The target is a bacterial DUF4280 domain-containing protein.

Target sequence: MGDLLNASSTLMCPHGGMVTVSPANSKVTVGGGPVVLDSDTFTIGGCAFMLGPNPHPCLQVQWMSTVLQSSCDGSKPLSMDSVGMCKAGDGAVQGTVMIQATQAQVSGL

Starting minibinder sequence: MSARPERVAELFLMAHKYLMRKAAPEFNRRQLRRAMFEFSHELLAYLRGRDVQRISEAELREFVDDLIERFRARQ

Computed backbone of the complex, before any changes:
């Protein structure tokens, strides 16, 4: 039970890449922006990860359910407790999303 | 499923949750960010060359415990 994430939340990969949602599809707002869903598209830009001498940047996020496994994954709101996998273009998992900040406290939810 | 990427994701999930459970009560937000940074790199290195299907949850927890100890020693 953590604060919900919205389109203004600061998300990064562990290698300095910035995570961007485009678009945030929810019609529900929290803290002045749309809630972000695990079904939204999250892309990563600016990741500096190197696999040996070769650039191998994280490019996308795959969110994982922590409760009812995959059967409850579709279009769920994301929160500070969510775990996202940072994946390179070949699908390799290279770390987990660092949720640095979410705005406003959506208290009592 | 036997696909390596799926198993690696499972291992990252298990290790991430264990790390947060063990480290969050002990470390402040800045320290946790640095620990998470080290965790991602160290786990990738740990998995390199291993048969990820054979890594047990107990082995993974030992890896995370060792990482936390080494991180703590540098604080």

All structures and binding effects here are computed rather than measured, and may be mistaken.

Problem 1. How does F12L+F37V, in binder helices 1 and 2, compare with the start?

Solution. It scores far below. In the start, binder Phe12 rests against target Met85, Val93, Gly95 and Thr96, and binder Phe37 against target Pro14. The variant cannot be placed reliably. Smaller side chains probably leave these surfaces poorly covered, though neither change is isolated.

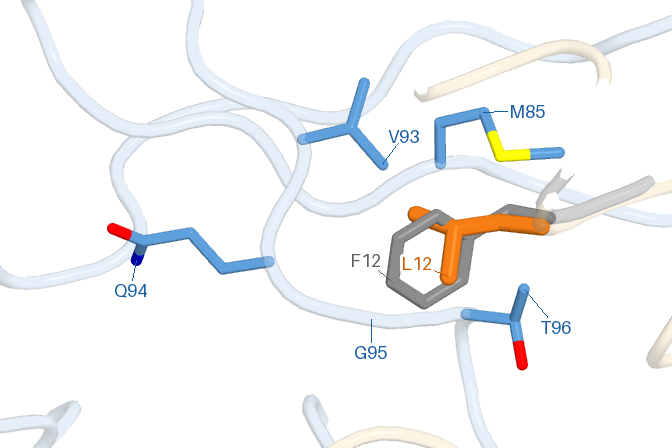
F12L overlaid on the earlier pose, with the old side chain gray, the new one orange, and target residues including Met85, Val93 and Thr96 blue. Here and below, any dashes link polar atoms that lie close in one sampled model; a bond that most other predictions lack is treated as absent in the text.

Problem 2. What does V8E do in helix 1 of the start?

Solution. The modelled interaction gets much weaker. Binder Val8 touches target Val93, whereas the glutamate variant has no dependable placement. A charge likely suits this nonpolar contact poorly.

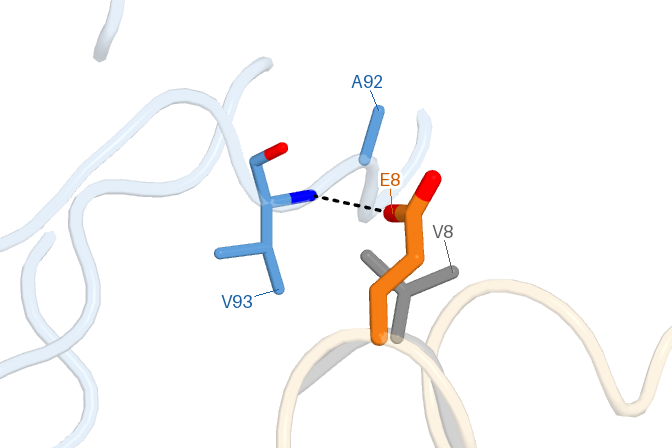
V8E beside target Ala92 and Val93.

Problem 3. How does the start respond to R33A+L44Q, both in helix 2?

Solution. The pair is inferior by the score. Binder Arg33 lies against target Gln100, while alanine only grazes target Met98. Binder Gln44 keeps leucine's contacts with target Phe49 and Gln94. Shorter reach at 33, greater polarity at 44, or both could be responsible.

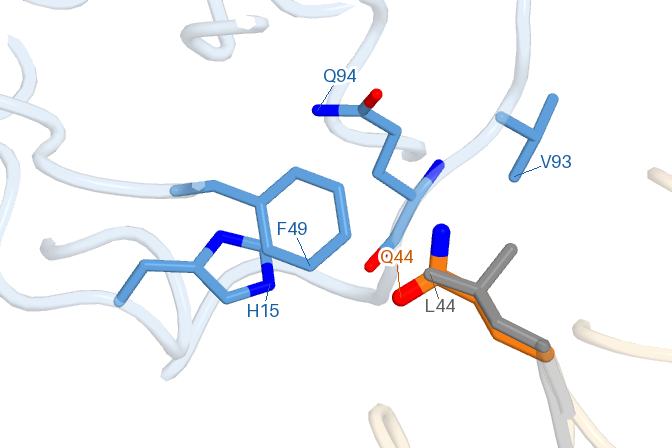
L44Q near target His15, Phe49 and Gln94.

Problem 4. What follows from R33K+F39H in the same helix?

Solution. The calculation strongly disfavors it against the start. Binder Arg33 originally meets target Gln100, and binder Phe39 brushes target Thr96. The variant's position is uncertain, so its contacts cannot explain the drop.

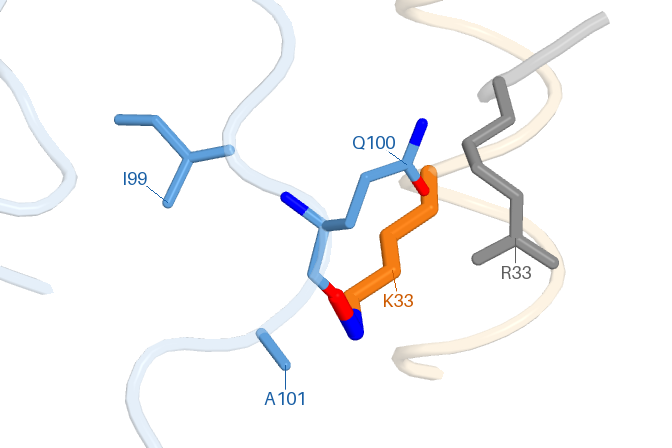
R33K beside target Ile99, Gln100 and Ala101.

Problem 5. Where does H41P, in helix 2, rank against the start?

Solution. It scores far below. Binder His41 sits against target His15, but with proline no convincing complex emerges. Proline removes the imidazole ring and the backbone NH, probably disturbing both contact and helix.

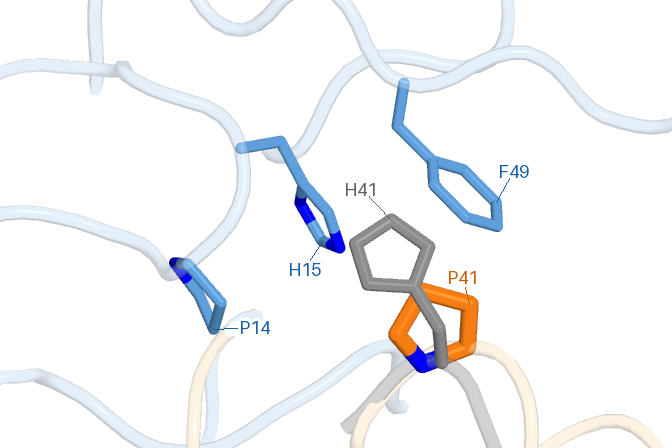
H41P overlaid on the earlier pose, near target Pro14, His15 and Phe49.

Problem 6. What about S40P, one position earlier?

Solution. It is far inferior by the score, and the start remains the best design so far. Binder Ser40 nestles against target Pro14. The variant has no reliable pose, plausibly because proline distorts helix 2.

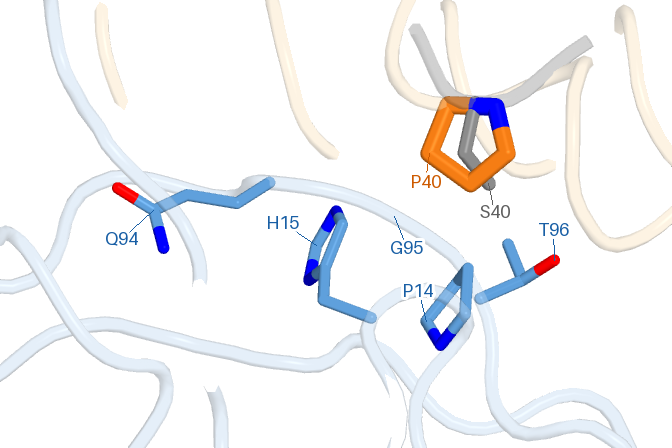
S40P overlaid on the earlier pose, near target Pro14, Gly95 and Thr96.

Problem 7. How does R33M, in helix 2, fare?

Solution. It scores far above the start and is carried forward. Where binder Arg33 meets only target Gln100, methionine also lies along target Met98 and Ile99. Binder Arg29 gains a hydrogen bond to the target's Ile99 backbone. A flexible, uncharged side chain seems to fit this strand better, perhaps letting the helix settle against it.

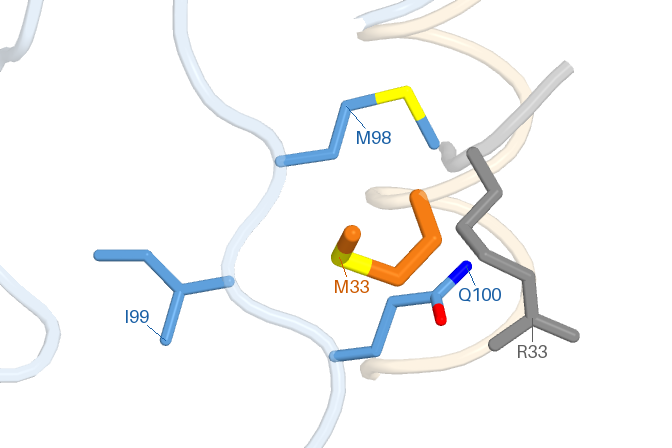
R33M beside target Met98, Ile99 and Gln100.

Problem 8. What does A24G+M33R, in helices 1 and 2, do to this design?

Solution. The modelled interaction becomes much weaker, with no trustworthy placement. Restoring arginine gives up binder Met33's fit along target Met98, Ile99 and Gln100, which likely explains much of the loss. Binder Ala24 has no lasting target contact, but glycine could loosen its helix.

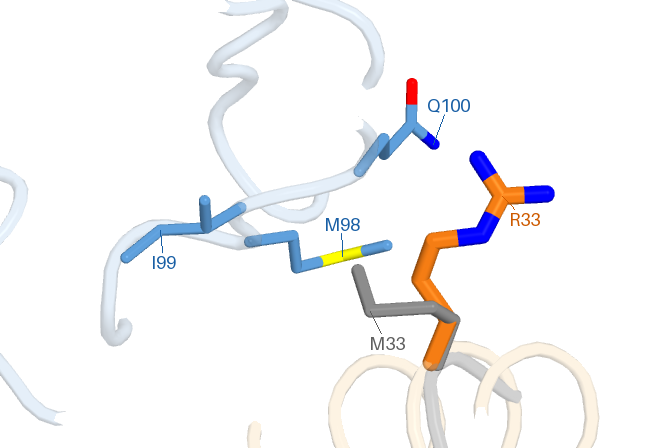
M33R overlaid on the earlier pose, beside target Met98, Ile99 and Gln100.

Problem 9. How does F12R+H41I, in helices 1 and 2, compare with the R33M design?

Solution. It is heavily disfavored by the calculation, and its pose is unresolved. Arginine brings charge to where binder Phe12 covers target Met85 and Val93. Binder His41 touches target His15 and hydrogen-bonds to the target's Pro14 backbone, a bond isoleucine's side chain cannot make. Either change could be costly.

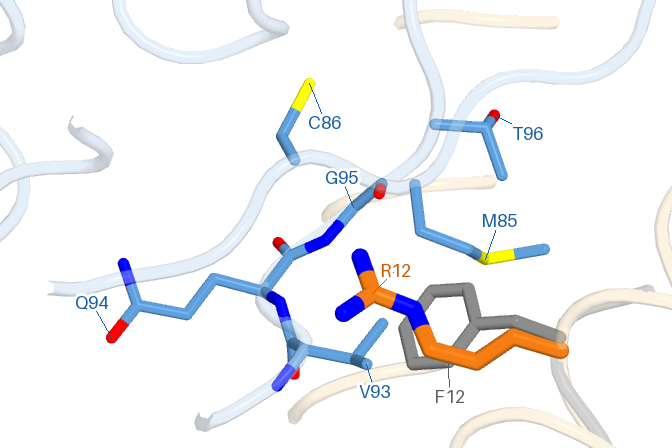
F12R overlaid on the earlier pose, near target Met85, Val93 and Thr96.

Problem 10. What is the effect of M36K in helix 2?

Solution. It scores far below the R33M design. Binder Met36 presses against target Met98, while lysine only skims target Met80, Thr96 and Met98. Binder Phe12 and Leu13 lose contact with target Thr96 and Val83, respectively, and binder His16 loses its hydrogen bond to target Thr96. The charge may shift the whole interface.

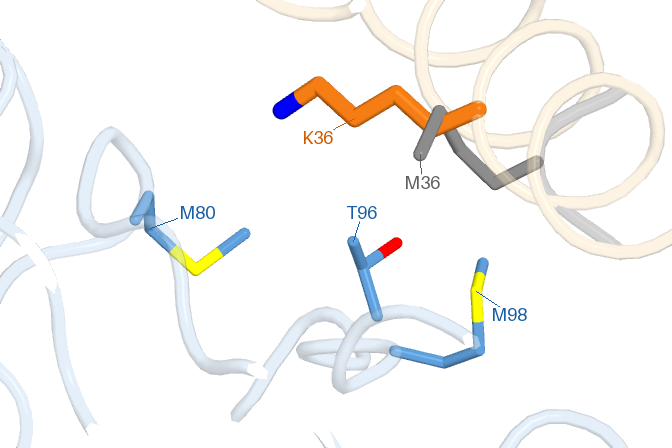
M36K near target Met80, Thr96 and Met98.

Problem 11. How does P5M+F12L, in helix 1, affect the best design so far?

Solution. The modelled interaction weakens greatly. Binder Pro5 grazes target Gly91 and Val93, whereas methionine meets target Ala92. Binder Leu12 touches target Val93 and Gln94, missing phenylalanine's partners Met85, Gly95 and Thr96. Binder Ala9 settles against target Val93, but binder Ser40 and His41 lose their hydrogen bonds to the target backbone at Thr96 and Pro14. Both F12L trials suggest the ring matters, without isolating it.

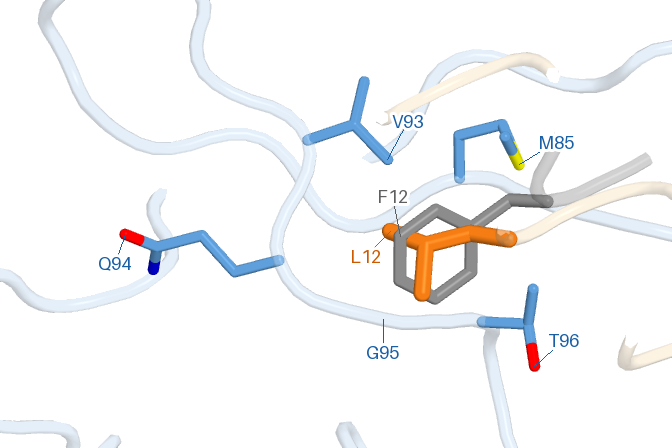
F12L among target Met85, Val93, Gln94 and Thr96.

Problem 12. What happens with L13V, also in helix 1?

Solution. By the score, it is far inferior to the R33M design. Valine keeps leucine's contacts with target Met64 and Val83, and binder Lys17 now touches Val83 too. Yet binder Ser40 and His41 again lose their bonds to the target backbone. The shorter, branched side chain may alter how the helices sit.

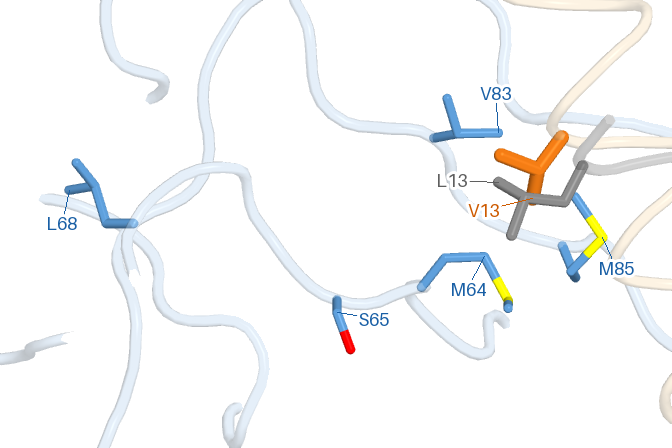
L13V near target Met64, Val83 and Met85.

Problem 13. Where does A9L+L44V, in helices 1 and 2, rank?

Solution. It scores below the R33M design. Binder Ala9 only brushes target Met85 and Val93; leucine engages both, plus target Gln62 and Met64. Binder Val44 keeps target Gln94 but loses Phe49. Binder Ser40 gains target Gly95, while binder Phe12 loses its contact, and His16 its hydrogen bond, with target Thr96. The losses apparently outweigh the gains.

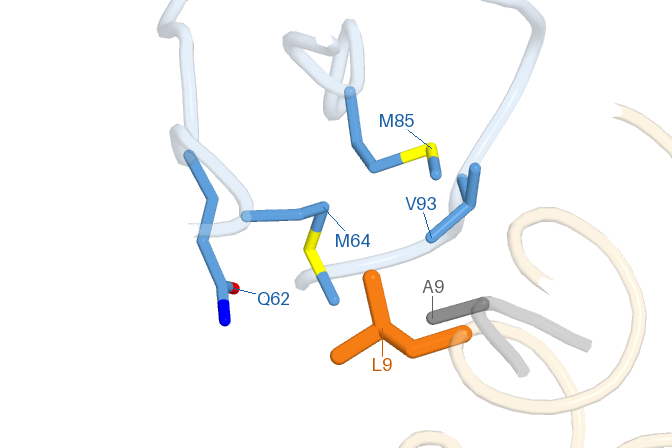
A9L among target Gln62, Met64, Met85 and Val93.

Problem 14. What does M14Q do in helix 1?

Solution. It scores about level with the R33M design and is not kept. Neither side chain makes steady contact with the target, which probably explains the tolerance.

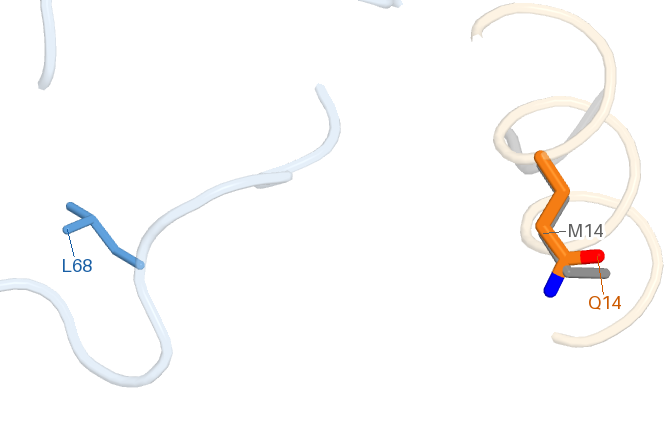
M14Q with target Leu68.

Problem 15. How does A9Q+E62R, in helices 1 and 3, fare?

Solution. The calculation favors it, making it the best design so far. Where binder Ala9 makes only glancing contact, Gln9 lies against target Met64, Met85 and Val93 and hydrogen-bonds to target Lys87. Binder position 62 has no steady target contact before or after. Glutamine's reach and amide offer a plausible explanation, but the charge reversal may contribute.

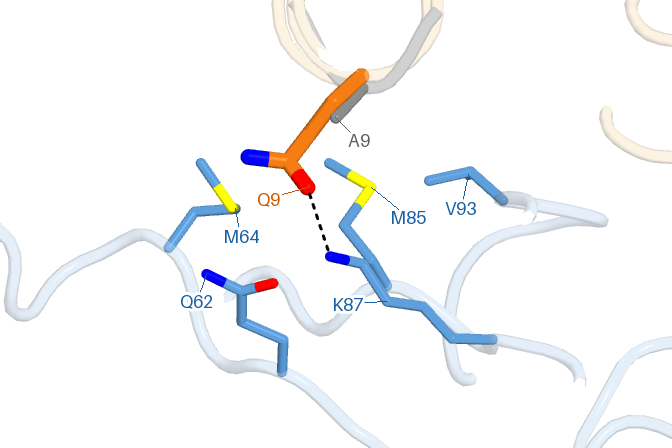
A9Q near target Met64, Met85, Lys87 and Val93.

Problem 16. What does Q9A+S40N, in helices 1 and 2, do to that design?

Solution. The modelled interaction gets stronger, and both changes are kept. Binder Ala9 retains only target Met85 among glutamine's partners. Binder Asn40 preserves serine's contact with target Pro14 and its bond to the target's Thr96 backbone, adding contact with target Gly95 and a hydrogen bond to the Thr96 side chain. Binder Val8 regains target Val93, while binder Met36 loses target Met98. Asparagine's amide likely suits this loop, though its effect is not isolated.

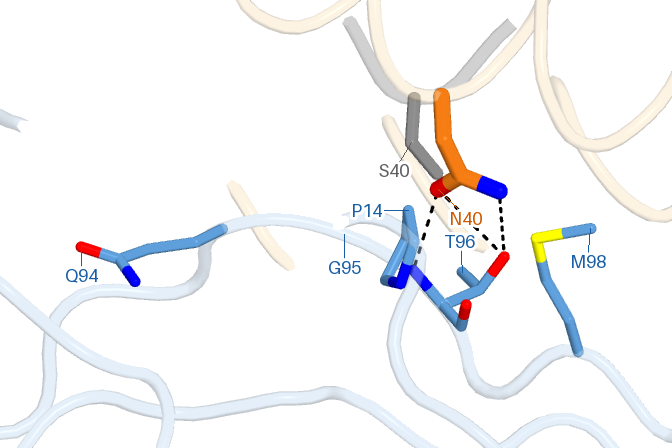
S40N near target Pro14, Gly95 and Thr96.

The overall best design carries R33M+S40N+E62R. It scores far above the start, and its interface is predicted with confidence.

Final sequence: MSARPERVAELFLMAHKYLMRKAAPEFNRRQLMRAMFEFNHELLAYLRGRDVQRISEAELRRFVDDLIERFRARQ

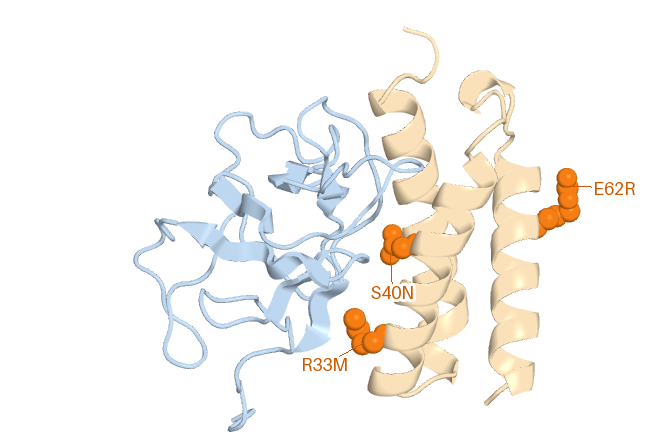
The final complex, with the target pale blue, the binder pale orange and the side chains of R33M+S40N+E62R as orange spheres.

Against this target, the predictions favor nonpolar contacts supported by well-placed hydrogen bonds. On binder helix 1, that means Val8, aromatic Phe12 and Leu13 covering the target's Met64, Val83, Met85 and Val93 patch, with binder His16 bonding to target Thr96. Binder position 9 accommodates alanine or glutamine.

On helix 2, they favor a long, uncharged methionine at 33 by target Gln100, and arginine at 29 reaching the target's Ile99 backbone. They also favor asparagine at 40 for target Thr96, histidine at 41 for target Pro14 and His15, and leucine at 44 for target Phe49.

The predictions disfavor glutamate at binder position 8, lysine at 36, valine at 13 and proline at 40 or 41. Shrinking binder Phe12, Phe37 or Leu44 also looks unfavorable, although that evidence comes only from paired changes.